The target is a VOC domain-containing protein.

Target sequence: MLKLKRIDNMDIVTRDVGRLVDFYHGILGLDFFLPYAPGQSWAAIDLGNLTLYVLKTELGQPAPRRAATGAQNPPGLDSIAFEVEDLDEAMAALEGKVEWVAAQIGTWRHASGTHYRFRAFYDPDGNKLFVTEPHKVPVA

Starting binder sequence: MSSAFAMVEDWDEEMLAQAIEMLVKKIVEFAERRAKSGGPLTKEDLRQLDRIDRLYRIIVRAAERIERRRQ

A model of the two together, with the target as the first chain:
Amino acid sequence: MLKLKRIDNMDIVTRDVGRLVDFYHGILGLDFFLPYAPGQSWAAIDLGNLTLYVLKTELGQPAPRRAATGAQNPPGLDSIAFEVEDLDEAMAALEGKVEWVAAQIGTWRHASGTHYRFRAFYDPDGNKLFVTEPHKVPVA
Amino acid sequence: MSSAFAMVEDWDEEMLAQAIEMLVKKIVEFAERRAKSGGPLTKEDLRQLDRIDRLYRIIVRAAERIERRRQ
Repeated sequence: MLKLKRIDNMDIVTRDVGRLVDFYHGILGLDFFLPYAPGQSWAAIDLGNLTLYVLKTELGQPAPRRAATGAQNPPGLDSIAFEVEDLDEAMAALEGKVEWVAAQIGTWRHASGTHYRFRAFYDPDGNKLFVTEPHKVPVA
Repeated sequence: MSSAFAMVEDWDEEMLAQAIEMLVKKIVEFAERRAKSGGPLTKEDLRQLDRIDRLYRIIVRAAERIERRRQ
């Protein structure tokens, strides 16, 4: 019987490894899982529970940017969401440093009554990322 | 998985040394957090130990590749 334990890693390909490293490590503050040297054709970023491998490609056609609403995007992986303790603090830390997908915070009510606050932004290649904050108590 | 082992095939001794330094840093950070908490190991502690073990295994693989290239 198949028993999947966890997501071990994800790969992302790019024409410019250094540019993505400057973003994920330099702007988002994520540590390396393996050492990185400038000019290297790959990087291993530590996401805490898995590794993000950044790999160089020579192929030329960038994927279209993904829209804010997932239902308006073509089939495929849509986004990566990072949980944060405090969305307002996360947005303040990112202000002026990232391209936001939407001007406003999104909200979503889980069937259990928990509210999620979130905001999407792009990495330098147009991949969609979120910072998301689950609320255990409704915002007043 | 295969991405990590493939990536370290061409490591030199300087890259290996840097990886060993990262491993030591992760172990020290884990030990410091355990000293502060003092309680039983949590699921998160086991997760962190698993990440440390994975880094160690990659380092061993890279060291074996470097040794093979010398022969």

Every structure and binding outcome here is computed, so treat each as a plausible estimate rather than a measurement.

## Trial 1: R51L

In helix 3, the binder's R51 lies against target F33 and L50, forms a salt bridge with D46, and hydrogen-bonds to T51 and the L50 backbone. Is R51L an upgrade over the starting design?

Prediction: No, it's a downgrade, and R51 stays. The variant cannot be placed on the target with confidence, probably because leucine supplies neither arginine's charge nor its side-chain hydrogen bonds.

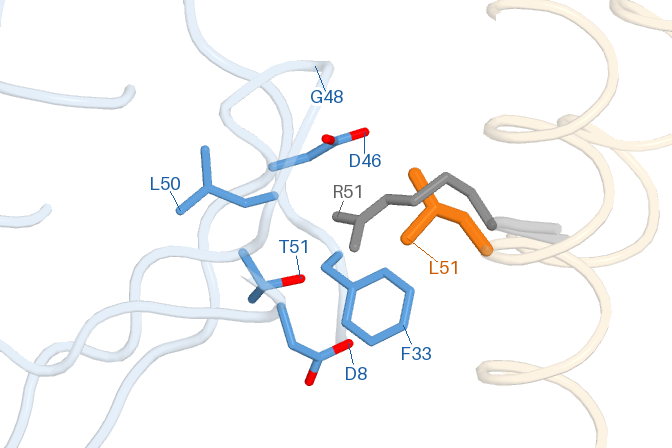
R51L is shown with target D8, F33, D46, G48, L50 and T51, with the old side chain gray, the new one orange and target residues blue. Dashes in these pictures mark polar contacts in a single prediction; a bond that most other predictions lack is treated as absent in the text.

## Trial 2: D50E

The binder's D50, in helix 3, forms a salt bridge with target R6. Would you expect D50E to destabilise the complex?

Prediction: No, the complex is likely stabilised, and this variant becomes the working design. E50 keeps the bridge. Nearby, binder R47 gains contact with target R6 and a salt bridge to D8, while binder R51 adds a hydrogen bond to the backbone of target G48. Glutamate's extra reach may let these neighbours settle more favorably.

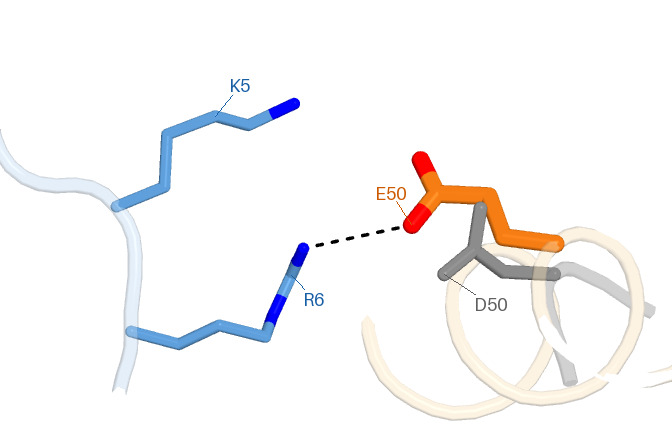
D50E is shown with target K5 and R6.

## Trial 3: D10T

D10 sits in a binder loop and makes no lasting contact with the target. What's the binding verdict on D10T?

Prediction: Indifferent, with no real change expected, so D10 stays. Threonine does not engage the target either, which may be why losing the charge matters little.

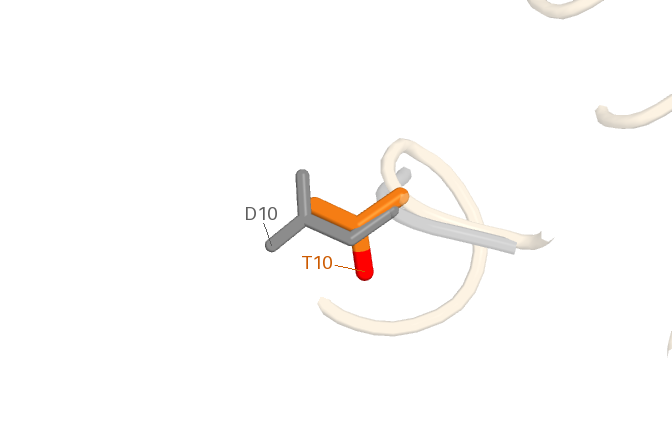
D10T is shown with no target residue near enough to draw.

## Trial 4: S2K

S2, in the binder's opening loop, only grazes target N9. How does S2K fare compared with the working design?

Prediction: It fares about equally and is not kept. K2 finds no steady partner, so its charge seems to add nothing. Elsewhere, binder M1 picks up target L55, while binder A4 loses target Y53.

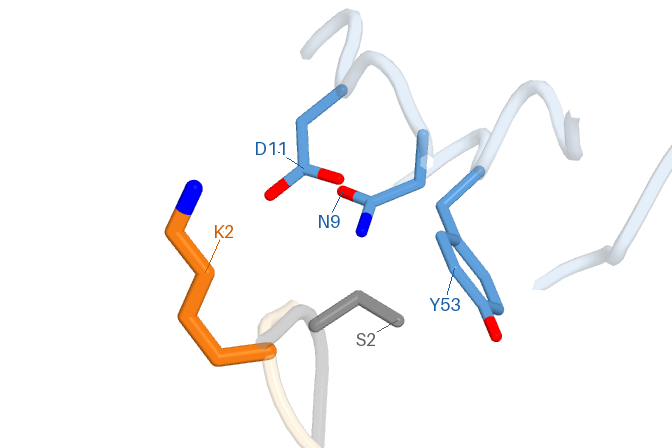
S2K is shown with target N9, D11 and Y53.

## Trial 5: M7I, M15I and R47H

Binder M7 in helix 1 touches target W42 and Y53, and M15 in helix 2 touches target P35 and A37. Binder R47 in helix 3 lies against target N49 and the like-charged R6, bridges to D8 and hydrogen-bonds to the N49 backbone. Will the target be bound less tightly in the model after M7I, M15I and R47H?

Prediction: No, modelled binding is about equally tight, and none is kept. I7 meets target L34 and W42, and I15 retains only P35. H47 still touches R6 and N49 and hydrogen-bonds to R6, but lacks the D8 bridge. Binder A4 loses target Y53. Relief of charge repulsion may offset the losses, though the individual effects cannot be separated.

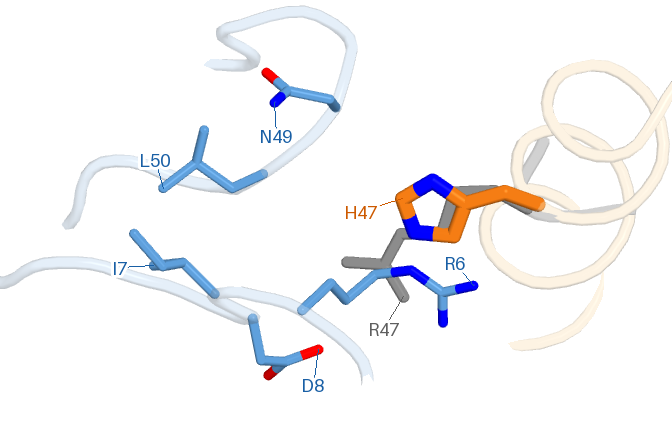
R47H is shown with target R6, I7, D8, N49 and L50.

## Trial 6: M1F

M1, at the tip of the binder's opening loop, just brushes target N9. Is M1F an upgrade over the working design?

Prediction: No, it's a sideways move, and M1 stays. F1 rests on target N9 and Y53, and its backbone hydrogen-bonds to D11. These added contacts bring no clear benefit, perhaps because pinning down a loose chain end has its own cost.

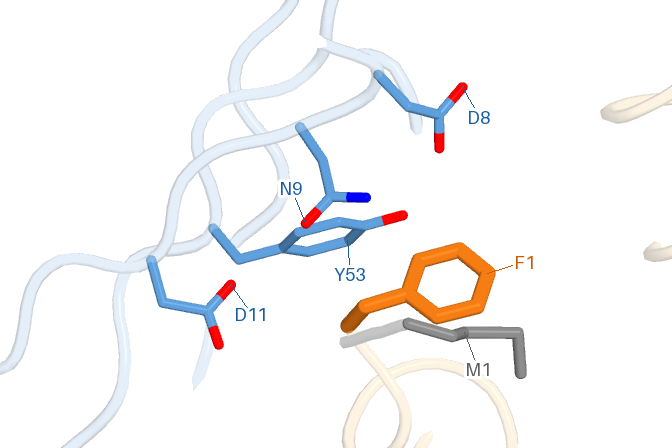
M1F is shown with target D8, N9, D11 and Y53.

## Trial 7: M7L

Binder M7 in helix 1 leans on W42 and Y53, aromatic residues on the target's strands. Would you expect M7L to destabilise the complex?

Prediction: No, the complex is likely stabilised, and M7L joins D50E in the working design. L7 stays against both rings and adds a backbone hydrogen bond to W42, although binder A4 loses target Y53. Leucine is similar in size to methionine but less flexible, so it may fill this spot while giving up less freedom.

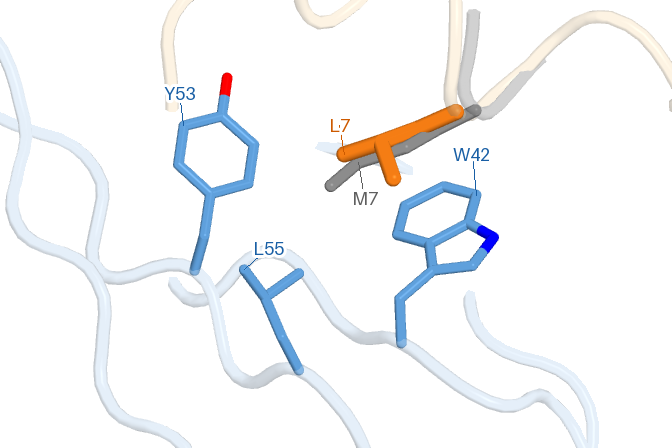
M7L is shown with target W42, Y53 and L55.

## Trial 8: A19F

The binder's A19, in helix 2, sits against P35 in a target loop. What's the binding verdict on A19F?

Prediction: Strongly unfavorable, with much weaker binding expected, so A19 stays. No reliable binding arrangement emerges. Alanine probably lets the helix approach P35 closely, leaving no room for a phenyl ring.

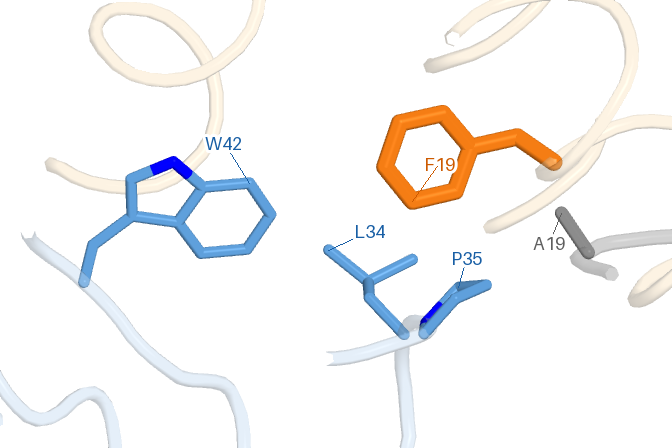
A19F is shown with target L34, P35 and W42.

## Trial 9: L7F

Binder L7 in helix 1 contacts target W42 and Y53, with a backbone hydrogen bond to W42. How does L7F fare compared with the working design?

Prediction: It fares worse, and L7 stays. F7 touches both rings and also reaches target L55, but the hydrogen bond is gone. The bulkier, rigid side chain may seat the helix less well even as it touches more of the target.

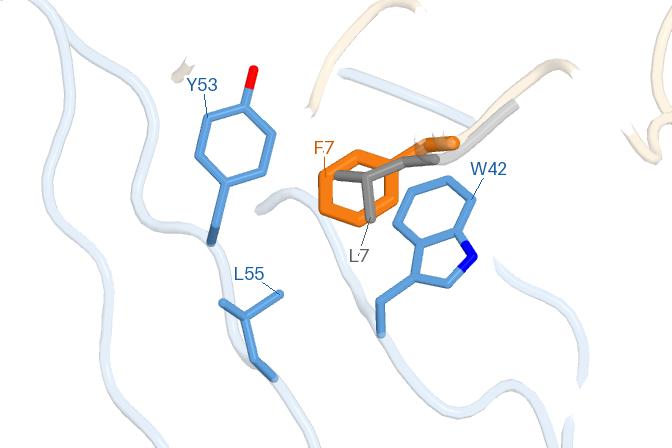
L7F is shown with target W42, Y53 and L55.

## Trial 10: M1R, A19W and M22V

The binder's terminal M1 now skims target D11. In helix 2, A19 meets target P35, and M22 stretches across target F32, F33, L34 and P35. Is the target expected to be bound less tightly after M1R, A19W and M22V?

Prediction: Yes, computed binding is far weaker, and all three are dropped. The variant's position on the target is too uncertain to read contacts from. Crowding by tryptophan would fit the A19F result, but the shorter V22 or the charged R1 could also contribute.

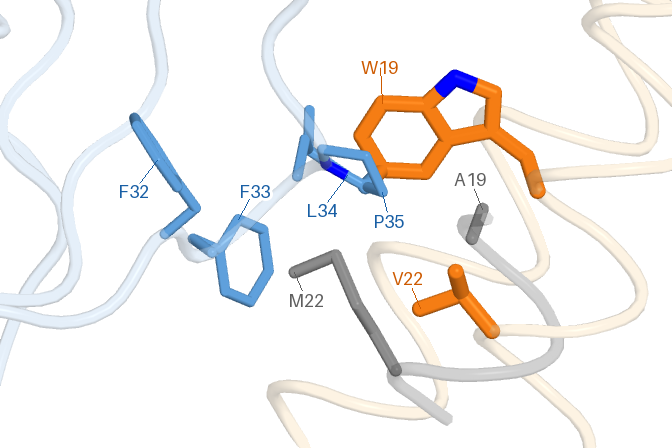
M22V and A19W are shown with target F32, F33, L34 and P35.

## Trial 11: W11Y, M15F and I58V

W11, in a binder loop, covers target L34 and P35. Binder M15 in helix 2 touches target P35 and A37, and I58 in helix 3 touches target L34. Are W11Y, M15F and I58V together an upgrade?

Prediction: No, they're a large downgrade, and the working design stands. No dependable picture of the complex results. All three mutations reshape the nonpolar surface facing the same target loop and plausibly spoil its fit, but this trial cannot assign the blame.

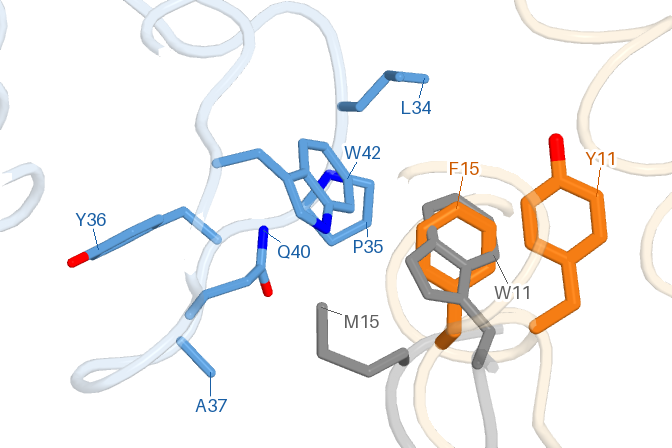
M15F and W11Y are shown with target L34, P35, Y36, A37, Q40 and W42.

## Trial 12: Q18L, A35E and L46E

Binder Q18 in helix 2 rests on target P35. Binder A35 in helix 2 and L46 in helix 3 have no steady partner on the target. Would you expect Q18L, A35E and L46E to destabilise the complex?

Prediction: No, the complex is likely stabilised, and all three enter the working design. L18 remains on P35, while neither glutamate engages the target. Nonpolar leucine may suit the proline ring better than glutamine does, and the glutamates may suit the binder's water-facing surface. None is tested alone, so the credit belongs to the set.

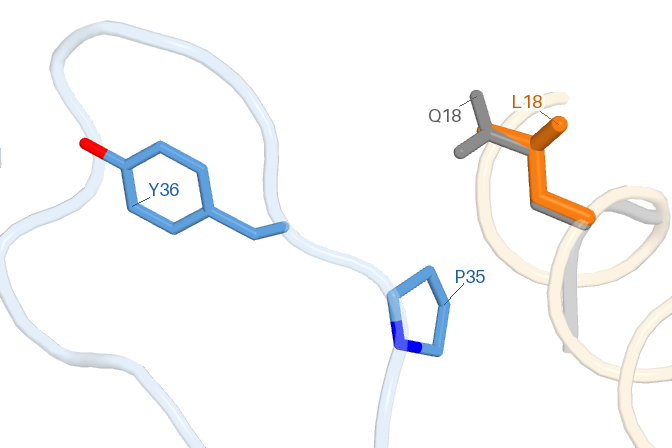
Q18L is shown with target P35 and Y36.

## Trial 13: L7I, R54L and I58L

Binder L7 in helix 1 lies against target W42 and Y53. In helix 3, R54 forms a salt bridge with target D8 and touches F33, while I58 meets target L34. What's the binding verdict on L7I, R54L and I58L?

Prediction: Unfavorable, with weaker binding expected, so none is kept. I7 holds W42 but loses Y53, L54 holds F33 but loses the bridge, and L58 only brushes F33 and L34. Binder M1 gains a backbone hydrogen bond to target N9. The lost charge pair and looser packing probably outweigh that gain.

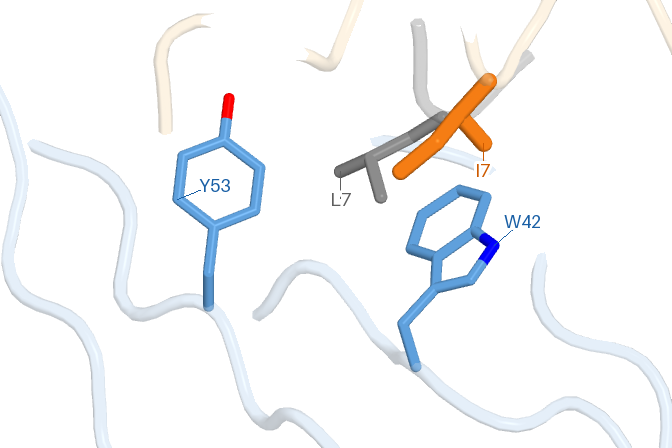
L7I is shown with target W42 and Y53.

## Trial 14: L55A

The binder's L55, in helix 3, presses against target F33. How does L55A fare compared with the working design?

Prediction: It fares worse, and the leucine stays. A55 still touches F33, but binder K26 loses its salt bridge to target D46, binder R47 its packing against target N49, and binder Q48 its hydrogen bond to the target G48 backbone. Leucine's bulk may hold the helices in the position those contacts require.

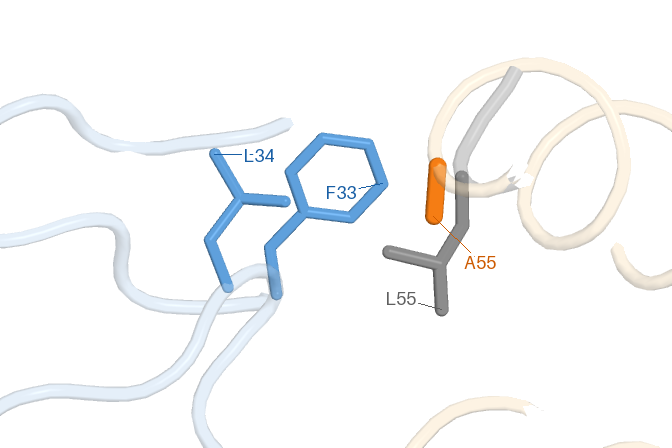
L55A is shown with target F33 and L34.

## Trial 15: M1W, L7Y and L18K

The binder's terminal M1 now rests on target D11 and Y53. L7 in helix 1 touches target W42 and Y53, and L18 in helix 2 touches target P35. Will modelled binding be less tight after M1W, L7Y and L18K?

Prediction: Yes, it is predicted to be less tight, and the set is dropped. W1 only grazes target N9 and D11, Y7 keeps W42 but trades Y53 for target L55, and K18 stays on P35. A poor fit for tyrosine would echo L7F, though the bulky W1 or the charge beside P35 may also matter.

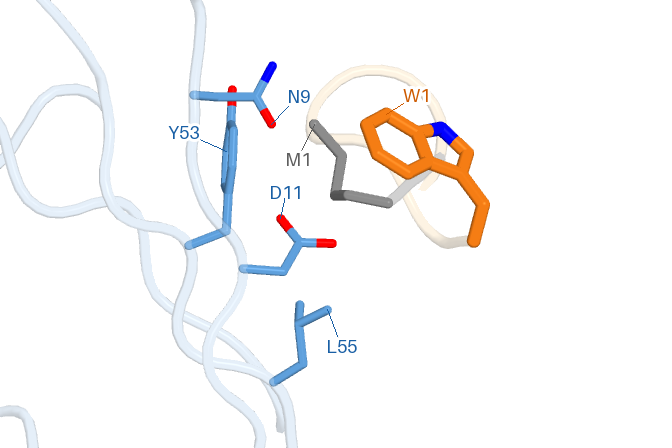
M1W is shown with target N9, D11, Y53 and L55.

## Trial 16: M15F

Binder M15 in helix 2 lies along target P35 and A37. Is M15F alone an upgrade over the working design?

Prediction: No, it's a large downgrade, and M15 stays. F15 keeps P35 but exchanges A37 for target W42. Binder L7, W11 and R47 lose their packing against target Y53, P35 and R6, respectively. The rigid ring seems to disturb the wider interface, and could by itself account for the result of trial 11.

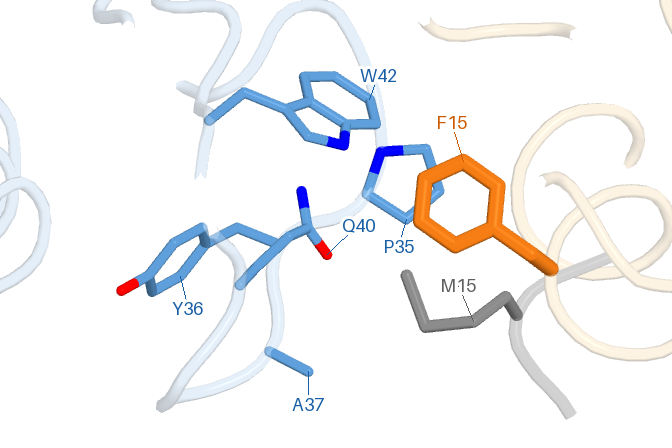
M15F is shown with target P35, Y36, A37, Q40 and W42.

## The final design

The best design carries M7L, Q18L, A35E, L46E and D50E. It is predicted to bind far better than the starting design, and its interface is modelled with confidence.

Final binder sequence: MSSAFALVEDWDEEMLALAIEMLVKKIVEFAERREKSGGPLTKEDERQLERIDRLYRIIVRAAERIERRRQ

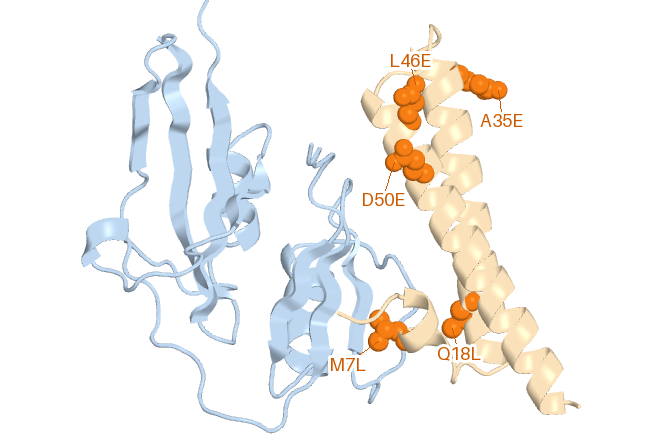
The whole final complex is shown with the target pale blue, the binder pale orange and the side chains that differ from the start as orange spheres.

## What this target wants from a binder

The predictions favor a closely fitted nonpolar surface around the target loop from F32 to A37. On the binder, that means small alanine at 19, flexible methionine at 15 and the bulk of leucine at 55. Binder W11, L18, M22 and I58 complete this surface, though they are changed only in combinations. Against target W42 and Y53, leucine at binder position 7 does better than methionine or phenylalanine.

They also favor complementary charges beside that surface: binder R51 and K26 with target D46, binder R47 and R54 with target D8, and glutamate rather than aspartate at binder position 50 with target R6.

The predictions argue against aromatic rings at binder positions 7, 15 and 19, against swapping R51 for a nonpolar residue, and against trimming binder L55. The single loop mutations at binder positions 1, 2 and 10 make little predicted difference, even when they add contacts.